# Side-chain replacements in a nanobody modelled against an *Alistipes* DUF1573 protein

The target is a DUF1573 domain-containing protein from *Alistipes indistinctus*, and the sequence used may be just one domain of it. The site combines strand and loop residues, with hydrophobic patches beside polar and basic side chains. The binder is a 120-residue nanobody (VHH). All structures and binding outcomes here are computer predictions, and none has been measured.

Target sequence: MKRLSLILLLLFAAWGGLRAQPALTLLQKGYDLGSIPEDGGTVSRVYTFRNSGNAPLVVVRAETSCTCTKADISKKPVMPGQEGTVTVTYNPRRQHGAFNKAISIYTNVPGARYVVTLRGEVTVR

Starting nanobody: QVQLVESGGGLVQPGGSLRLSCAASGFTLSDAIASWVRQAPGEGFEWVSSIWLDGETADGDSAKGRFTTSRDDAKNTLYLQMSNLQPEDTGVYYCATVIILDPYRPLNSWGQGTQVTVSS

Predicted starting complex, target first:
């Protein structure tokens, strides 16, 4: 029997993995707010990303580490080649000193977690 | 095994109506974000509408005011009720799902599509 038959079987098995997939490319990875006053109200920043894949991209959830930081996501899927956003709002009230917040973005891209950052310093009176 | 099967497409006259179905098997549809996506010949994919786990819907510009997306949990089936169809609505309509079993491991599924043709 020819060894070519075994090679063809292996190539056929690998072919089944070529499916349409979303992919996320971050256009902004972080913001530095500089010094902000504790009593100055909330501050918002928009993180833009592109669907660099060939299937619809959905942001499923965004997680923050504290109630001082809120992430808002859209329920609108992002088509291939289009841009989407995540809006992060920081509340400096009852905070002080330097901060560096990470926001974890979960999508329908298998095996991937995307992280953006928001840093700065809260000044008290 | 996850499977999505679209049906209900066909040829209709302008102004007509169609109801598309997407039968899901191998998972519970209410555990997924489910979407209708369409593709006209030679065009990219266009998002039509989505329904989220809690039943909240979101519509694309093409669907607004004309199409209604719904989910029947007892039949594990997604529906798209289309009305006032126009020739520009012609295309292959796909059911796509994101199954959320693990925060790090979403599962994507697509059906094979159903053809909608609107011609005078």
């Amino acid at each position: 029997m020819k060894r070519l038959s075994l090679i063809l079987l292996l190539l056929f098995a690998a072919w089944g993995g070529l499916r349409a997939q979303p992919a996320l490319t971050l256009l902004q990875k972080g913001y530095d707010l500089g010094s902000i006053p504790e009593d100055g109200g909330t501050v918002s920043r928009v993180y833009t990303f592109r669907n660099s894949g060939n299937a619809p991209l959905v942001v499923v959830r965004a997680e923050t580490s504290c109630t001082c930081t809120k992430a808002d996501i859209s329920k609108k899927p992002v088509m291939p080649g289009q841009e989407g956003t995540v809006t992060v709002t920081y509340n400096p009230r009852r905070q002080h000193g330097a901060f560096n917040k990470a926001i974890s973005i979960y999508t329908n891209v298998p095996g991937a977690r995307y992280v953006v950052t928001l840093r700065g310093e809260v000044t008290v009176r | 095994q996850v499977q999505l099967v679209e049906s209900g497409g066909g040829l209709v006259q302008p102004g007509g109506s169609l109801r598309l179905s997407c039968a899901a098997s191998g998972f519970t549809l209410s555990d997924a974000i489910a979407s209708w996506v369409r593709q006209a010949p030679g065009e990219g994919f266009e998002w039509v509408s989505s329904i989220w786990l809690d039943g909240e819907t979101a519509d694309g510009d093409s669907a607004k005011g004309r199409f209604t997306t719904s989910r029947d949990d007892a039949k594990n089936t997604l529906y798209l009720q289309m009305s006032n169809l126009q020739p520009e609505d012609t295309g292959v309509y796909y059911c796509a799902t994101v199954i959320i079993l693990d925060p790090y491991r979403p599962l994507n599924s697509w059906g094979q599509g159903t053809q909608v043709t609107v011609s005078s």

Numbering is sequential along each chain, without an antibody scheme. At the outset, the binder's CDR2 lies against target Val58 and Lys75, and its CDR3 against target Val60, Tyr106 and Asn108. Framework Trp47 covers target Lys76, Pro77 and Met79, while Trp110 rests on target Ala55 and Pro56. Every replacement is in the binder, and each mutant is compared with the parent, the best design up to that point.

## 1. A58Q+L107Q

Neither Ala58 in CDR2 nor Leu107 in CDR3 touches the target consistently. The predicted effect is positive, and the mutant becomes the parent. Gln58 reaches target Lys75 while Gln107 stays out of contact, so the longer side chain at 58 is the likelier contributor.

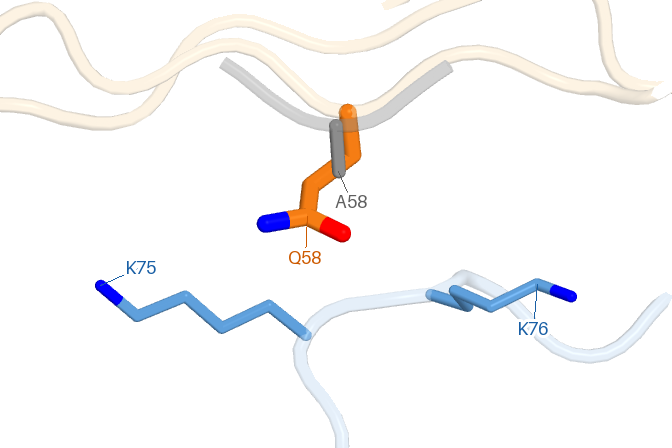
A58Q beside target Lys75 and Lys76, with the old side chain gray, the new one orange and target residues blue. Only one of the repeated predictions is pictured each time, with dashes for its possible hydrogen bonds; some don't hold up in repeat predictions, and the text doesn't count them.

## 2. D54E+Y104R+N108L

Binder Asp54 grazes target Lys75, Tyr104 hydrogen-bonds to target Glu63 and packs against it and Tyr106, and binder Asn108 hydrogen-bonds to the target's own Asn108. The predicted effect is strongly negative, and the parent stays. No reliable binding mode emerges. Leucine cannot reproduce asparagine's hydrogen bonds, which is one possible cause.

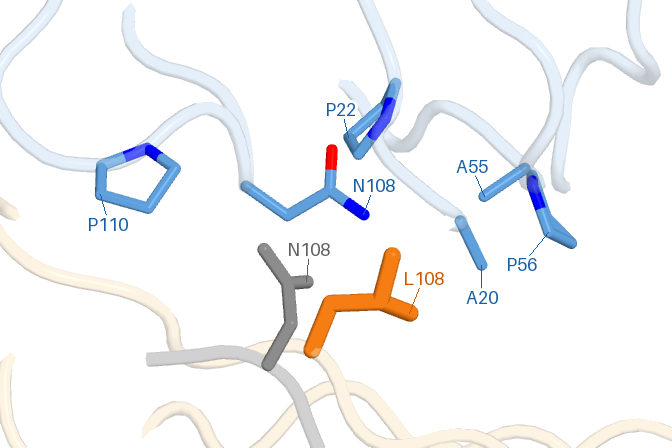
N108L near target Pro22, Pro56 and Asn108.

## 3. S35L+Y104E

Ser35 in CDR1 only brushes target Pro77, and Tyr104 meets target Glu63 and Tyr106. This pair has a large positive predicted effect and is carried forward. Leu35 packs on Pro77, plausibly a better hydrophobic match than serine. Glu104 gives up Glu63 but keeps target Tyr106, which binder Pro103 now also touches. Either replacement could account for the gain.

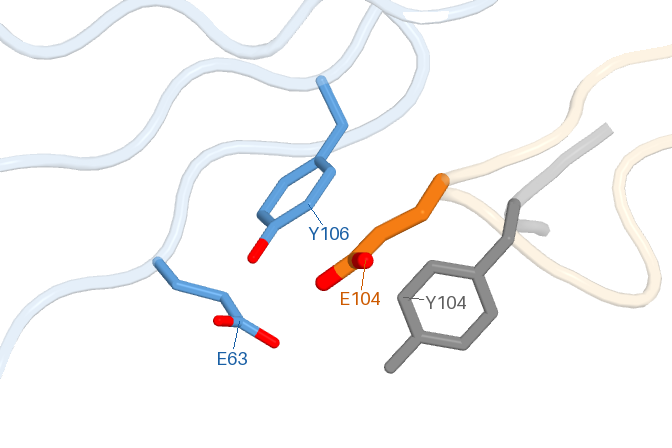
Y104E with target Glu63 and Tyr106.

## 4. S50H+D54Y

In CDR2, Ser50 lightly touches target Pro77, and Asp54 by now forms a salt bridge with target Lys75. The predicted effect is negative, so the parent is kept. His50 packs against Lys75, but Tyr54 finds no lasting partner and binder Glu104 leaves target Tyr106. The added packing probably fails to repay the lost charge pair.

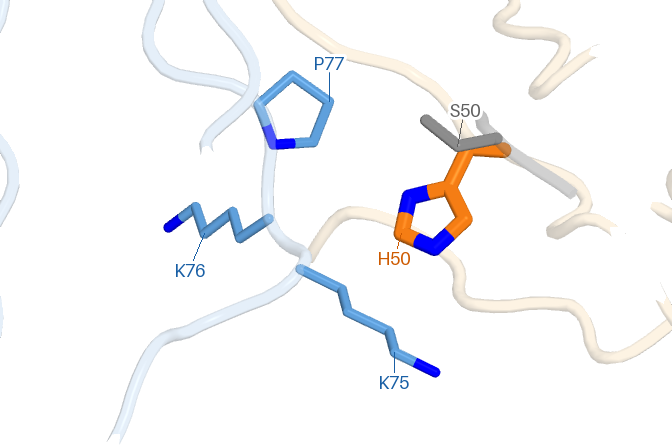
S50H beside target Lys75, Lys76 and Pro77.

## 5. L35G+D54N+E56Y

Leu35 rests on target Pro77, while binder Asp54 and Glu56 both form salt bridges with target Lys75. The mutant is set aside, its predicted effect being strongly negative. Gly35 and Asn54 make no stable contact, and Tyr56 merely packs on the lysine. Losing both charge pairs and a hydrophobic contact together is the likely cost.

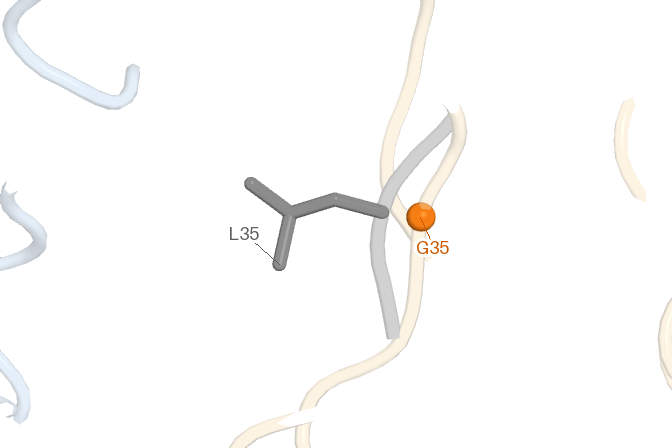
L35G, with the old binder laid onto the new pose and no target residue near enough to draw.

## 6. D54T+E104V

Binder Asp54 pairs with target Lys75, and Glu104 lies against target Tyr106. Here the predicted effect is negative, and the parent stands. Thr54 loses contact and Val104 only skims target Gly111. These short, uncharged side chains seem unable to reach the former partners.

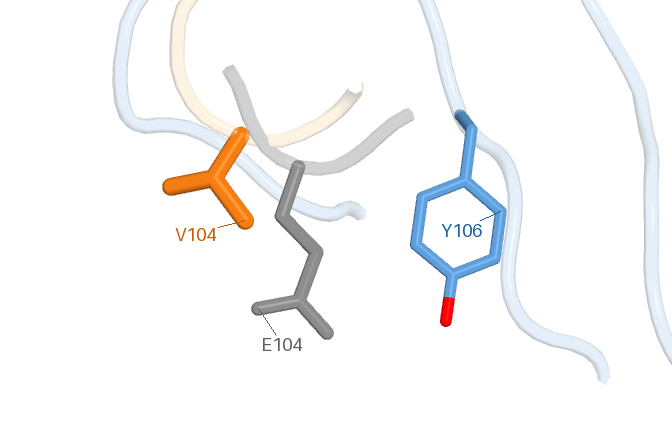
E104V beside target Tyr106.

## 7. E56A+I100E

Binder Glu56 packs and pairs with target Lys75, and Ile100 in CDR3 covers target Val60. The predicted effect is negative, leaving the parent in place. Glu100 retains Val60 and gains a salt bridge to target Arg61, but Ala56 touches nothing consistently. Binder Glu104 trades target Tyr106 for a backbone hydrogen bond to Gly111. The new bonds apparently do not offset the losses.

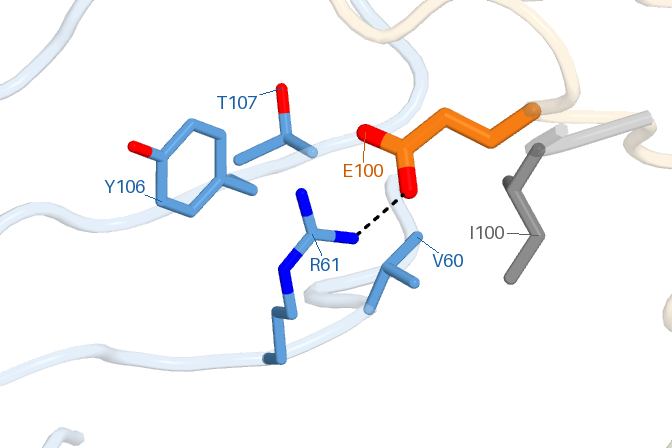
I100E near target Val60, Arg61 and Tyr106.

## 8. W52E+E104D+N108Q

Binder Trp52 packs on target Val60 and Lys75 and hydrogen-bonds to the lysine's backbone. Glu104 touches target Tyr106, and binder Asn108 bonds to target Asn108. A strongly negative predicted effect rules the mutant out. The model finds no dependable pose. Removing the large indole ring is a plausible cause, though the two conservative replacements may also matter.

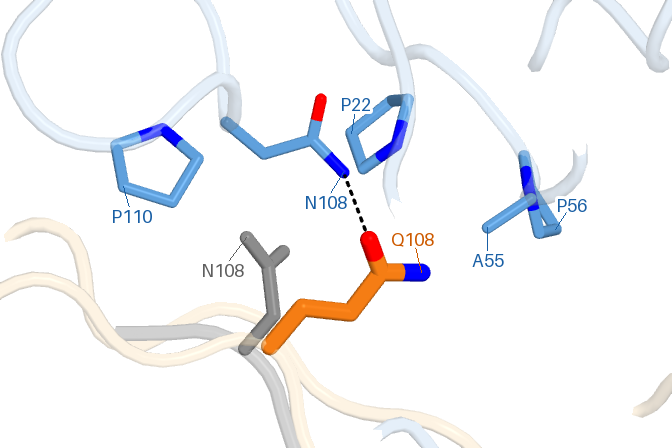
N108Q among target Pro22, Pro56 and Asn108.

## 9. D54G+N108R

Binder Asp54 holds target Lys75, and binder Asn108 hydrogen-bonds to both the backbone and side chain of target Asn108. The predicted effect is strongly negative, and the parent is retained. The pose shifts, with Gly54 out of contact and Arg108 against target Gln21, close to the like charge of target Arg19. Lost polar bonds and repulsion may both contribute.

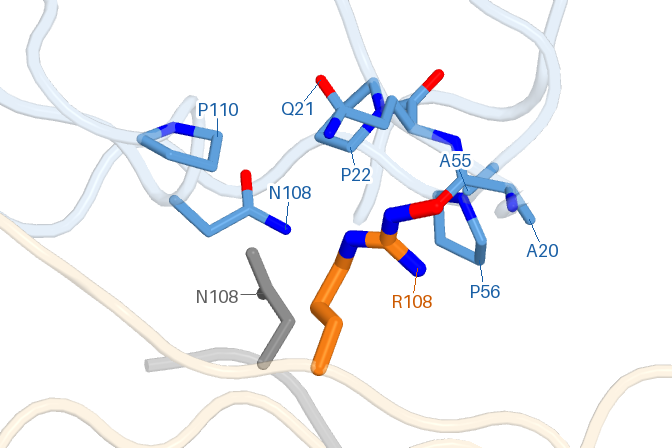
N108R near target Gln21, Pro22 and Asn108.

## 10. P103S+P106I

In CDR3, Pro103 packs on target Arg61 and Tyr106, and Pro106 on target Asn108. With a positive predicted effect, this mutant becomes the parent. Ser103 hydrogen-bonds through the backbone to Arg61 and Ile106 keeps the Asn108 contact, although binder Glu104 leaves target Tyr106. Removing two prolines may let the loop settle against the target strand.

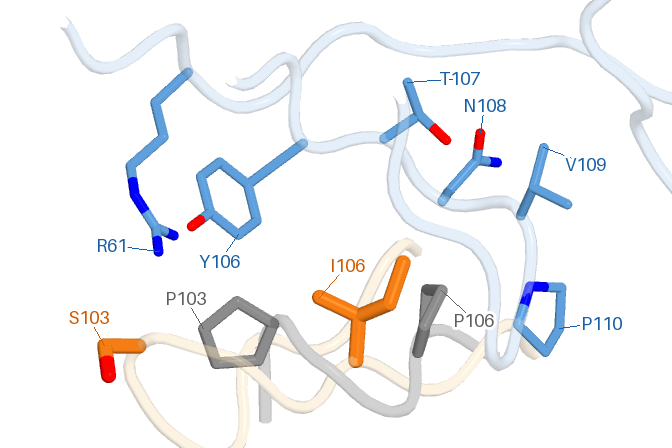
P103S and P106I with target Arg61, Tyr106 and Asn108.

## 11. E56T+S103R+I106T

Binder Glu56 forms a salt bridge with target Lys75, Ser103 has its backbone bond to target Arg61, and Ile106 packs on target Asn108. The predicted effect is positive, and all three replacements are carried forward. Thr56 hydrogen-bonds to Lys75, Thr106 bonds to the backbone of target Thr107, and Glu104 regains target Tyr106. Arg103 keeps the backbone bond, packs on Arg61 and forms a salt bridge with target Glu63. Together, these contacts seem to outweigh the proximity of two arginines.

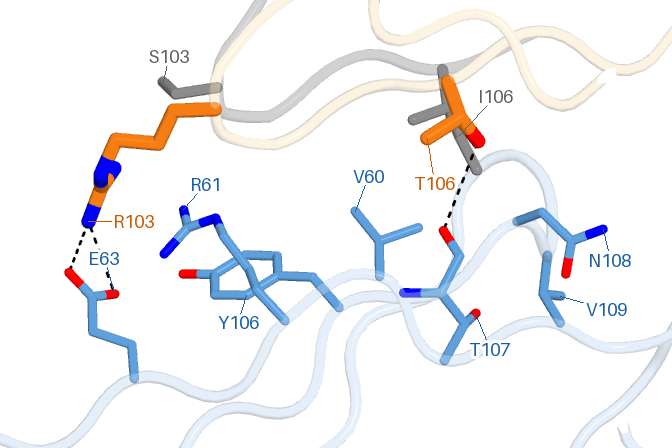
S103R and I106T with target Arg61, Glu63 and Thr107.

## 12. I33L+T56D

Ile33 in CDR1 grazes target Val58 and Val60, and binder Thr56 hydrogen-bonds to target Lys75. The parent stays, as the predicted effect is negative. Asp56 makes a salt bridge to the lysine, and Leu33 and Trp52 pack on target Val58. However, binder Val98 loses that valine and Leu35 loses target Pro56, so rearranged packing may be responsible.

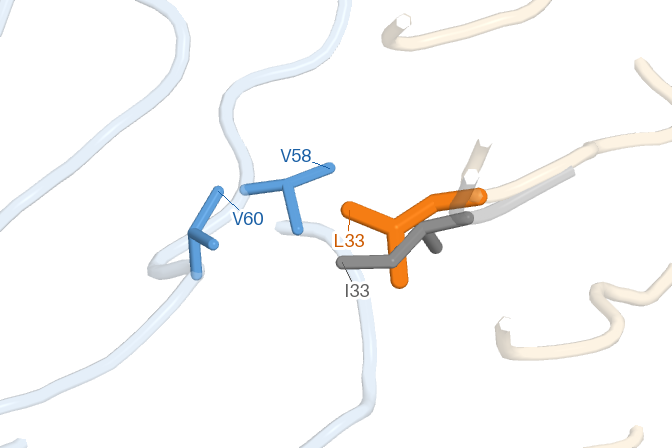
I33L beside target Val58 and Val60.

## 13. E104G+N108Y

Glu104 lies on target Tyr106, and binder Asn108 packs and hydrogen-bonds with target Asn108. The predicted effect is negative, and neither replacement is kept. Tyr108 packs on target Pro22 and Asn108 and bonds to the backbone of target Pro56, but the original hydrogen bonds disappear. Gly104 makes only glancing contact and Arg103 loses its backbone bond to target Arg61, suggesting a loosened CDR3.

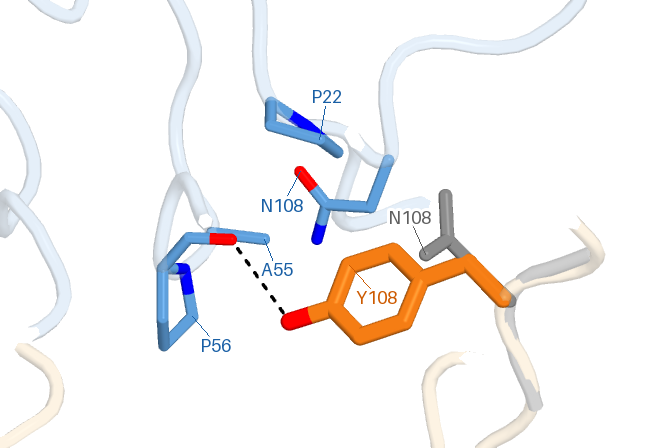
N108Y near target Pro22, Pro56 and Asn108, with the old binder laid onto the new pose.

## 14. V98F+L101D+R103S

In CDR3, Val98 packs on target Val58 and Asn108, Leu101 has no regular partner, and Arg103 engages target Arg61 and Glu63. This combination has a large negative predicted effect and is dropped. Phe98 keeps its partners and Asp101 finds none, but the pose moves. Ser103 loses both of its partners, and Trp52 and Asp54 lose their polar bonds to target Lys75. Serine suited position 103 in an earlier parent, so the bulk of Phe98 may be what displaces the binder.

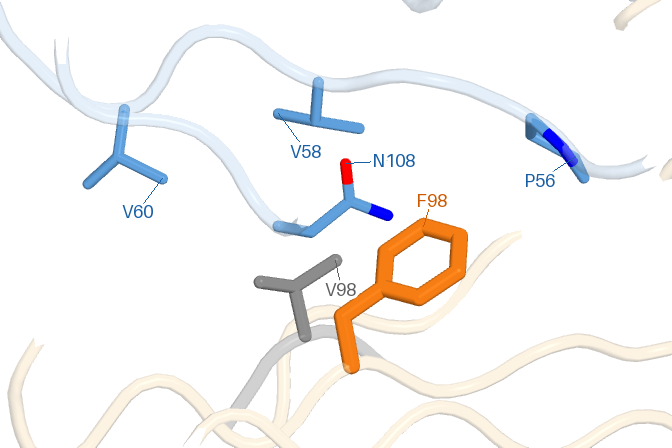
V98F among target Pro56, Val58, Val60 and Asn108.

## 15. W52E+Q58A+T106P

Binder Trp52 spans target Val60 and Lys75, Gln58 packs on target Lys75 and Lys76, and Thr106 bonds to the backbone of target Thr107. The predicted effect is strongly negative, so the parent remains. In a shifted pose, Glu52 scarcely reaches Lys75, Ala58 loses contact and the Asp54 salt bridge breaks. Pro106 packs on target residues 108 to 110 without the hydrogen bond. An opposite charge seems a poor substitute for tryptophan's broad surface.

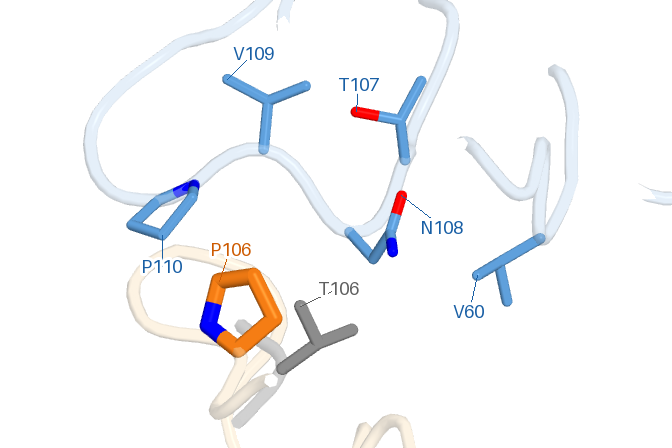
T106P beside target Thr107, Asn108, Val109 and Pro110.

## 16. L35F+D54Y

Leu35 sits on target Pro56 and Pro77, and binder Asp54 pairs with target Lys75. A negative predicted effect leaves the parent unchanged. Phe35 keeps both prolines and adds target Val58, while Tyr54 makes no lasting contact. The missing salt bridge is the more evident explanation.

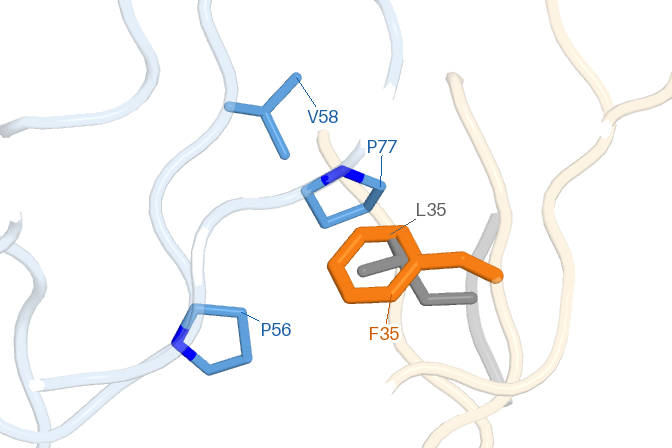
L35F with target Pro56, Val58 and Pro77.

## 17. T56I+I100W+R103K

Binder Thr56 hydrogen-bonds to target Lys75, Ile100 covers target Val60, and Arg103 engages target Arg61 and Glu63. The predicted effect is strongly negative, and the mutant is discarded. Ile56 loses the lysine, and Lys103 keeps only the backbone bond to Arg61. Trp100 still meets Val60, but its size may explain why Leu35, Trp52 and Val98 each lose a contact.

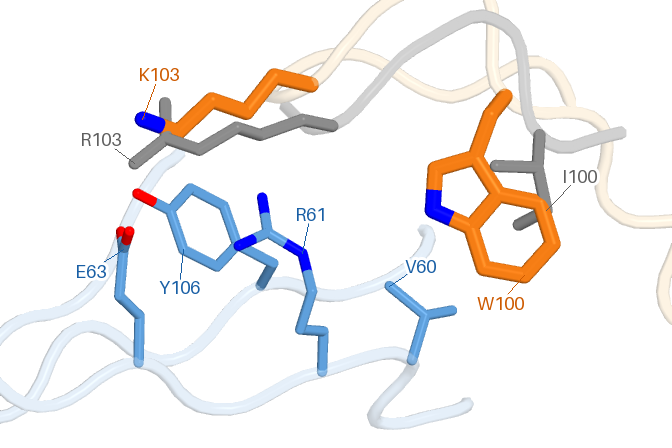
R103K and I100W near target Val60, Arg61 and Glu63.

## 18. L101K+R103P+T106P

Leu101 has no stable contact, Arg103 bonds to target Arg61 and Glu63, and binder Thr106 to target Thr107. For this mutant the predicted effect is negative, and the parent is kept. Lys101 finds no partner. Pro103 packs on target Arg61 and Tyr106, and Pro106 on target Asn108 and Pro110. Packing alone apparently cannot replace the lost hydrogen bonds and salt bridge.

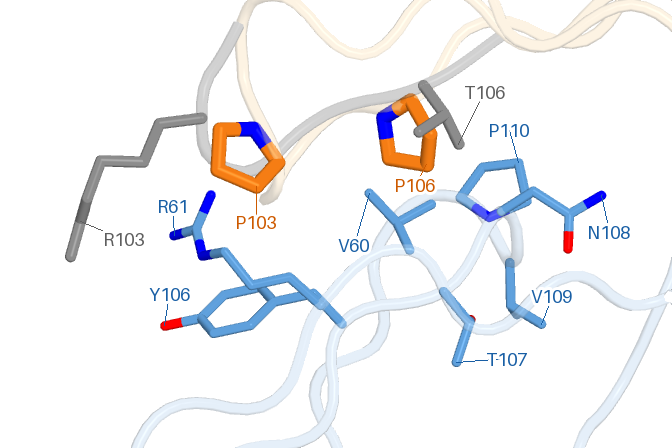
R103P and T106P with target Arg61, Tyr106, Thr107 and Asn108.

## The resulting design

The best design is mutant 11, which carries S35L+E56T+A58Q+P103R+Y104E+P106T+L107Q. Its interface is modelled with confidence, and its predicted binding is far better than that of the starting nanobody.

Final nanobody: QVQLVESGGGLVQPGGSLRLSCAASGFTLSDAIALWVRQAPGEGFEWVSSIWLDGTTQDGDSAKGRFTTSRDDAKNTLYLQMSNLQPEDTGVYYCATVIILDRERTQNSWGQGTQVTVSS

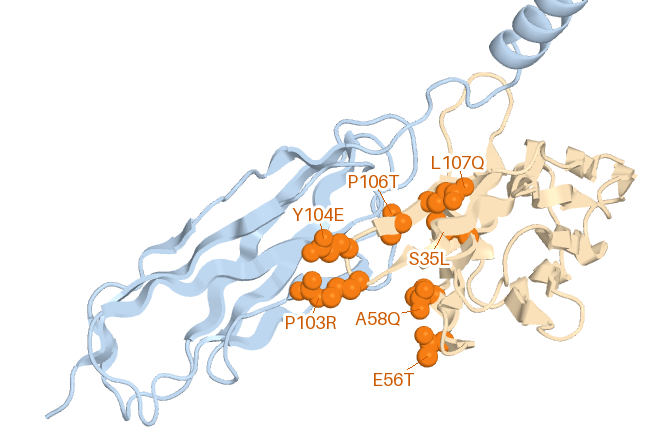
The final complex, with the target pale blue, the binder pale orange and the side chains that differ from the start as orange spheres.

## What the predictions favor

Every mutant combines replacements, so preferences at single positions are inferences. The predictions favor surrounding target Lys75 with an aromatic ring at binder position 52, aspartate at 54, threonine at 56 and glutamine at 58. Every mutant that replaces Trp52 or Asp54 fares worse, whereas an acid at 56 appears dispensable.

Target Pro56, Val58, Val60 and Pro77 appear to suit medium-sized aliphatic side chains, supplied by binder Leu35, Val98 and Ile100. Mutants with aromatic residues at these positions all do worse. The framework tryptophans 47 and 110 add packing but are never varied.

In CDR3, the predictions favor arginine at 103 to reach target Arg61 and Glu63, glutamate at 104 against target Tyr106, and threonine at 106 to bond with the backbone of target Thr107. Binder Asn108 is best left paired with target Asn108, since every mutant that replaces it does worse. They argue against restoring proline at 103 or 106, and against trading established polar bonds for extra bulk.